Biochemist: The target is the SoxS protein of Paracoccus, and the site spans exposed strands, neighboring helices and loops. The binder is a nanobody.

Target sequence: MRRRLVLGGMVALAGMRPALAAPRLRLMMVRRPGCVFCAQWDREIGPVYASRPEGRMAPLFMVDVEGPYPDGLALDRRPWLTPSFILLRDGQEVARFEGYPGAAKFFEVLRIMLDEARRSA

Starting nanobody: DVQLVESGGGLVQPGGSLRLSCAASGFTDSIDMMSWFRQAPGKEREFIGAIEWSDGPAYYAVSEKGRFTISRDNSKNTLYLQMNSLRPEDTAVYYCAANETLLLLKSKPPIIYWGQGTLVTVSS

The predicted pose of the binder on its target:
Amino acid sequence: MRRRLVLGGMVALAGMRPALAAPRLRLMMVRRPGCVFCAQWDREIGPVYASRPEGRMAPLFMVDVEGPYPDGLALDRRPWLTPSFILLRDGQEVARFEGYPGAAKFFEVLRIMLDEARRSA
Amino acid sequence: DVQLVESGGGLVQPGGSLRLSCAASGFTDSIDMMSWFRQAPGKEREFIGAIEWSDGPAYYAVSEKGRFTISRDNSKNTLYLQMNSLRPEDTAVYYCAANETLLLLKSKPPIIYWGQGTLVTVSS
């Protein structure tokens, strides 16, 4: 079913609210229970993802390959395998990598994807 | 120059097995992955699985239930699909494909090379 990602923190004045918005860039990790390469990613990248510059540019969220997927996504196609990493700008797919390239290459691949988002902005 | 030729299709009874082959030639340094797809009558082409061509694991579609195995023989430049416990719903044209890269960029879609397909009919 539909799932919303909510970035918290609202400052409310009488009649004034900060916009509650998803980041412009987000990395969607598509996974499933029992996925061996997803577990490898969890060990090798998961603990450091949010602390990396690339991770701060594209905060990560996870989706089960069987769904539900968040509302408002424009994907080129459903993912074929897990893990899949789909870079989204305002919900629109810019790039994807299906598979796990390993700890040595993951952020290099992500940086190439981020460069694609910048060029297409 | 990339050419993919599938073979091994045919008529088989339910519960039977087949091994499909995909002979590849003309590869460039840019081919990272080979894949199997199928298309049943009236349905969209469906991903079965893939294998990293040089030295990597096989990946299988989320819907795959363990009856199919992908392998390769690099000395023969050949991709294989072993299909066991075949069922009538496995009836389809089976396609081999080769991908330039695992990384799909919106502004620079990867080139995918396709074989002509081989028909598998599972019928009693």

How do they meet?

Structural biologist: Numbering each chain sequentially, the binder's CDR3 lies along target strand residues V94 to F97 and the helix bearing I112, M113 and E116. CDR2 and the framework cover the target's F37, W80 and L81. All structures and outcomes here are computed, and none is confirmed by experiment.

Biochemist: What does S107R do in the binder's CDR3?

Structural biologist: S107 hydrogen-bonds to target E116 through both backbone and side chain. The mutant underperforms badly in silico and has no reliable pose. Arginine complements the charge of E116, but may be too long for this spot.

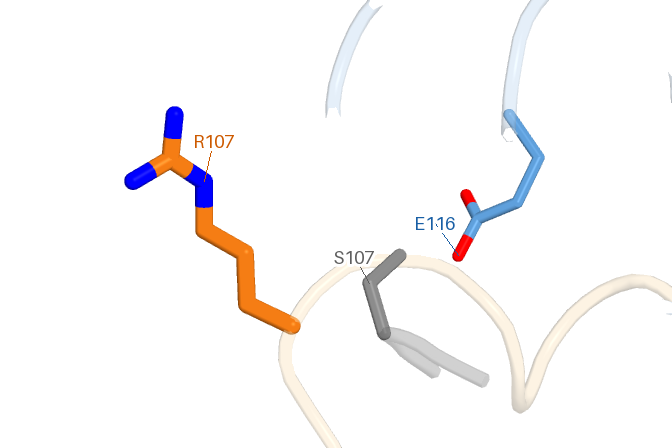
S107R overlaid on the baseline pose near target E116, with the old side chain gray, the new one orange and target residues blue. In every panel, a dashed line is a polar contact in that particular model; the description keeps to bonds found in a majority of the models.

Biochemist: And L104Q together with K106N?

Structural biologist: Binder L104 and K106 pair backbones with target R96 and V94, respectively, and rest against them. K106 also forms a salt bridge with target D76 and a backbone hydrogen bond to E116. The predicted effect is strongly negative, leaving no dependable complex. Losing the salt bridge may matter, but the two mutations cannot be separated here.

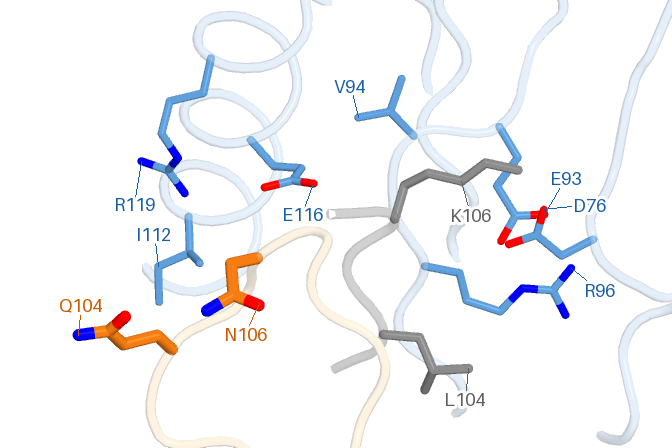
L104Q and K106N overlaid on the baseline pose, with target residues including D76, V94, R96 and E116.

Biochemist: What about K106L alone?

Structural biologist: It replaces the same lysine that reaches target D76, and is heavily disfavored by the calculation. The binder's placement becomes uncertain, plausibly because leucine offers hydrocarbon but no charge for the aspartate.

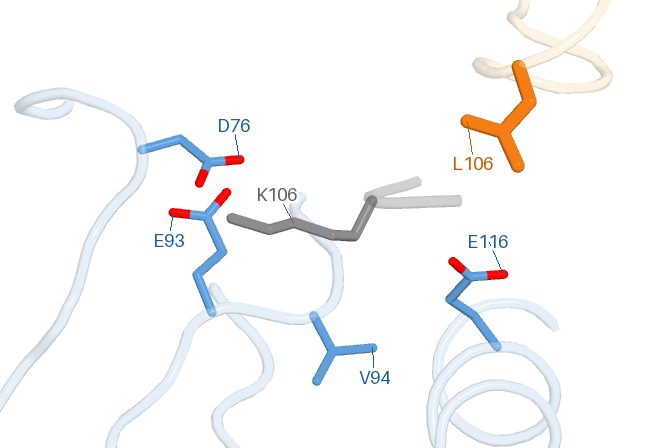
K106L overlaid on the baseline pose beside target D76, E93, V94 and E116.

Biochemist: How does L104T fare?

Structural biologist: The leucine lies against target R96, with their backbones hydrogen-bonded. This mutant outperforms the start in silico and becomes the baseline. T104 keeps the backbone bond without the packing, and binder L105 gains contact with target I112. Threonine's branched side chain favors extended strands, which may steady the pairing.

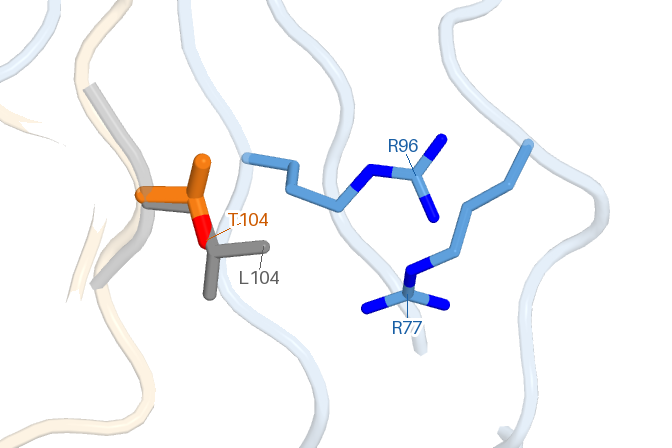
L104T beside target R77 and R96.

Biochemist: What happens with P57N and L102W?

Structural biologist: P57 in CDR2 touches target F37, and L102 in CDR3 touches target F97. The predicted effect is positive, so both mutations join the baseline. N57 still meets F37, while W102 spreads over target F97, E98 and G99. The broad ring may cover the strand better, though this pair alone cannot assign credit.

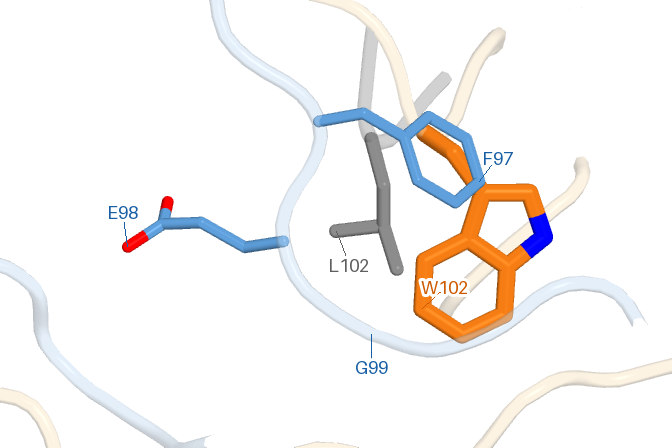
L102W beside target F97, E98 and G99.

Biochemist: And K106F?

Structural biologist: In this baseline, the lysine holds target D76 and V94. Phenylalanine is strongly disfavored by the calculation, with no trustworthy pose. As with leucine, a nonpolar side chain apparently cannot substitute for the salt bridge.

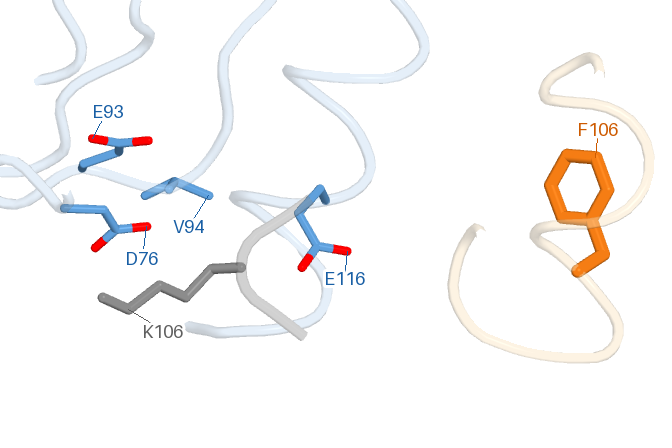
K106F overlaid on the baseline pose near target D76, E93, V94 and E116.

Biochemist: What of N57D with L103R?

Structural biologist: Binder N57 touches target F37, while L103 nestles among target F97, I112 and M113. The pair underperforms by a wide margin in silico, and no clear arrangement emerges. Both mutations put charge against nonpolar surfaces, so either could be responsible.

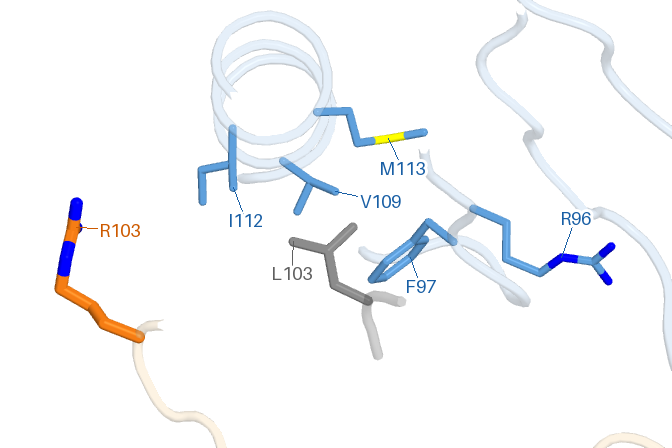
L103R overlaid on the baseline pose among target R96, F97, V109, I112 and M113.

Biochemist: How about L105I?

Structural biologist: L105 leans on I112 and E116 of the target helix. The predicted effect is neutral, and the baseline keeps leucine. I105 touches only E116, binder K106 adds packing against target D76, and binder S107 loses its backbone bond to E116. The two similar hydrophobic side chains seem about equally suitable.

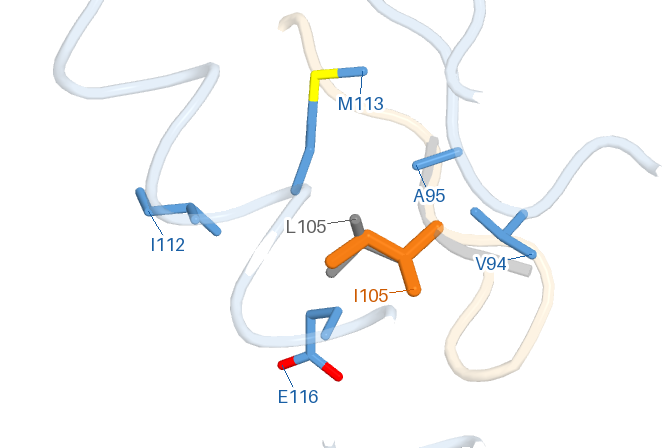
L105I with target V94, A95, I112, M113 and E116.

Biochemist: What does T104G do?

Structural biologist: T104 contacts target R96 through their backbone hydrogen bond. Glycine is disfavored by the calculation. That bond survives, and binder V62 even gains contact with target E66, so the contacts do not explain the decline. Glycine's flexibility may loosen a strand that threonine keeps extended.

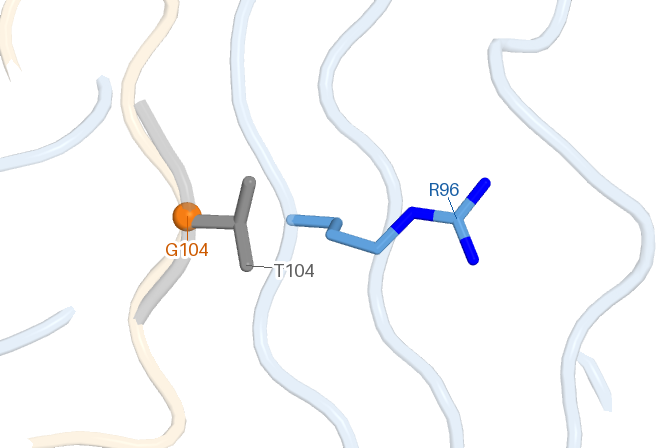
T104G beside target R96.

Biochemist: And W102H combined with L105S?

Structural biologist: W102 covers target F97 through G99, and L105 meets target I112 and E116. Here the predicted effect is sharply negative, without a reliable pose. Both replacements are smaller and more polar, so lost hydrophobic packing is a likely cause, though each one's share is unknown.

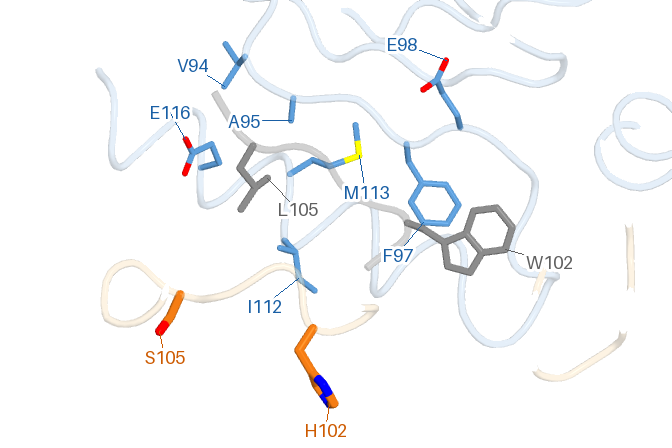
W102H and L105S overlaid on the baseline pose, with target residues including F97, E98, I112 and E116.

Biochemist: What about E100D in the binder?

Structural biologist: E100 sits in CDR3 and makes no persistent contact with the target. The mutant is favored by the calculation and becomes the baseline. D100 makes no lasting contact either, so direct interactions offer no explanation. The shorter side chain might influence the loop's shape.

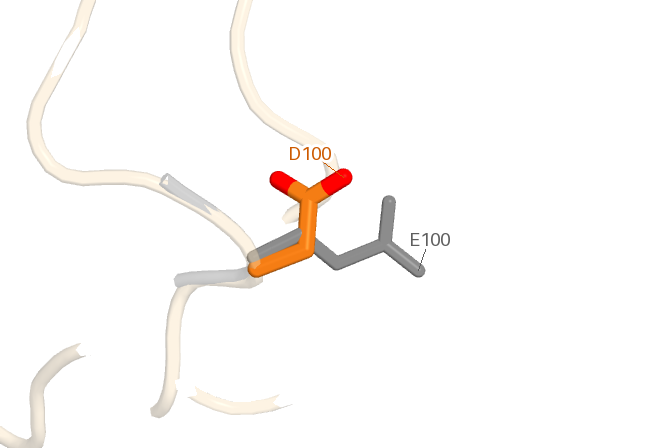
E100D, with no target residue near enough to be drawn.

Biochemist: How do Y59I and S107R fare together?

Structural biologist: Y59 in CDR2 lies against target F37, L81 and G99 and hydrogen-bonds to the backbone of target Y100. S107 bonds to target E116. The combination greatly underperforms in silico, with no settled placement. S107R was already damaging alone, so the cost of losing tyrosine remains unclear.

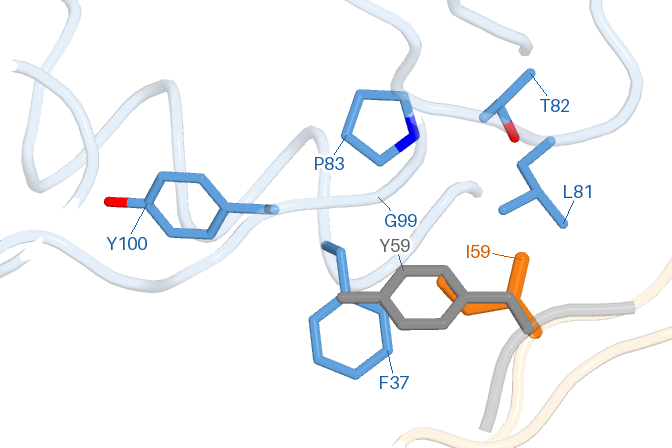
Y59I with target residues including F37, L81, G99 and Y100.

Biochemist: And L105K?

Structural biologist: This replaces the leucine resting on target I112 and E116. The calculation strongly disfavors it and yields no dependable pose. Although lysine could in principle pair with E116, this position seems to need nonpolar packing, consistent with its tolerance of isoleucine.

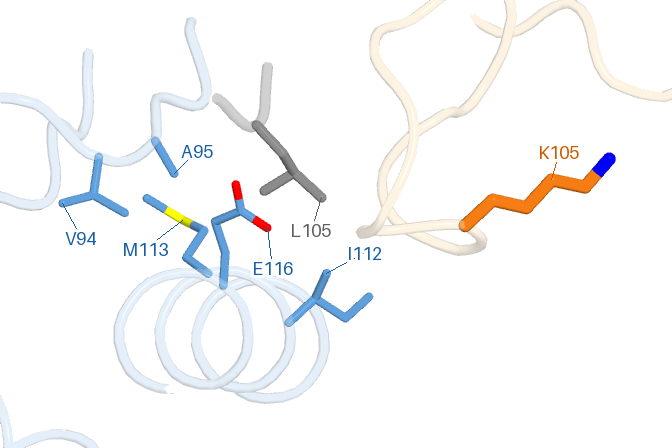
L105K overlaid on the baseline pose near target V94, A95, I112, M113 and E116.

Biochemist: What happens with W102L?

Structural biologist: In the current baseline, W102 touches target F97 and E98. Restoring leucine has a large negative predicted effect. L102 reaches only F97, while binder V62 loses a backbone bond to target W80 and gains packing against target R32. This isolates position 102 and suggests that tryptophan's wider surface helps seat the nanobody.

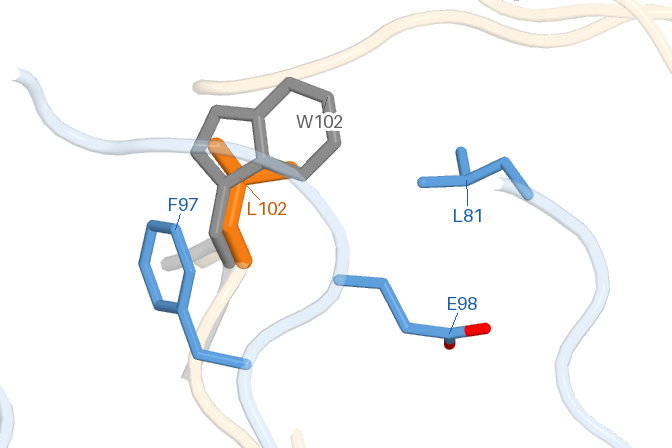
W102L beside target L81, F97 and E98.

Biochemist: What about Y59I with S107N?

Structural biologist: Y59 again starts against target F37, L81, G99 and Y100, and S107 against E116. This mutant underperforms severely in silico, and its pose is unresolved. Isoleucine lacks tyrosine's ring and hydroxyl, and asparagine may not reproduce serine's close hydrogen bonding, but neither mutation is isolated.

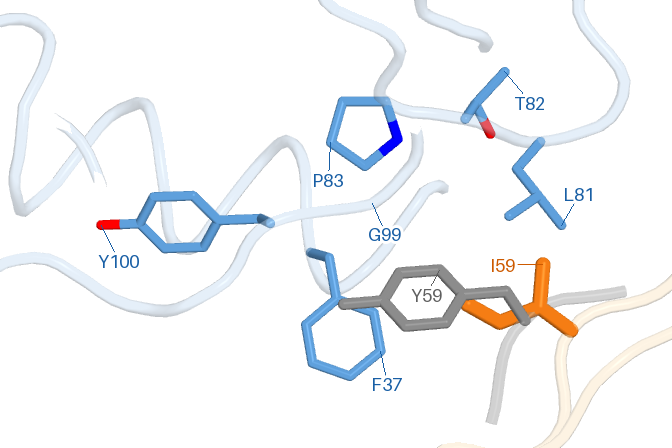
Y59I amid target F37, L81, T82, P83, G99 and Y100.

Biochemist: Which design comes out best overall?

Structural biologist: The one carrying P57N, E100D, L102W and L104T. It far outperforms the start in silico, and its interface is predicted with confidence.

Final nanobody: DVQLVESGGGLVQPGGSLRLSCAASGFTDSIDMMSWFRQAPGKEREFIGAIEWSDGNAYYAVSEKGRFTISRDNSKNTLYLQMNSLRPEDTAVYYCAANDTWLTLKSKPPIIYWGQGTLVTVSS

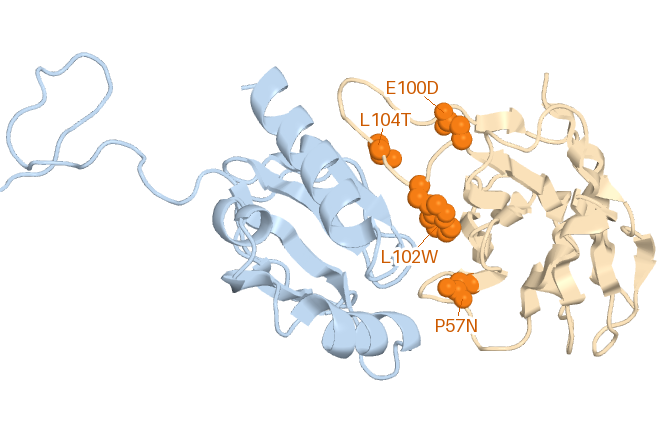
The whole final complex, with the target pale blue, the binder pale orange and side chains that differ from the start as orange spheres.

Biochemist: So what does this target want from a binder?

Structural biologist: The predictions favor a CDR3 that pairs its backbone with target V94 and R96. On the binder, they prefer tryptophan at 102 over target F97 and E98, strand-friendly threonine at 104, leucine or isoleucine at 105 against the helix, lysine at 106 for target D76, and a small serine at 107 for target E116. Aspartate is preferred to glutamate at 100, for unclear reasons.

The modelled interface also places binder L103 in a hydrophobic patch, N57 and Y59 against target F37, and the binder's own F37 and F47 against target W80, although no single mutation tests these. The calculations argue against removing the charge at 106, putting lysine at 105 or arginine at 107, shrinking 102 to leucine, or placing glycine at 104.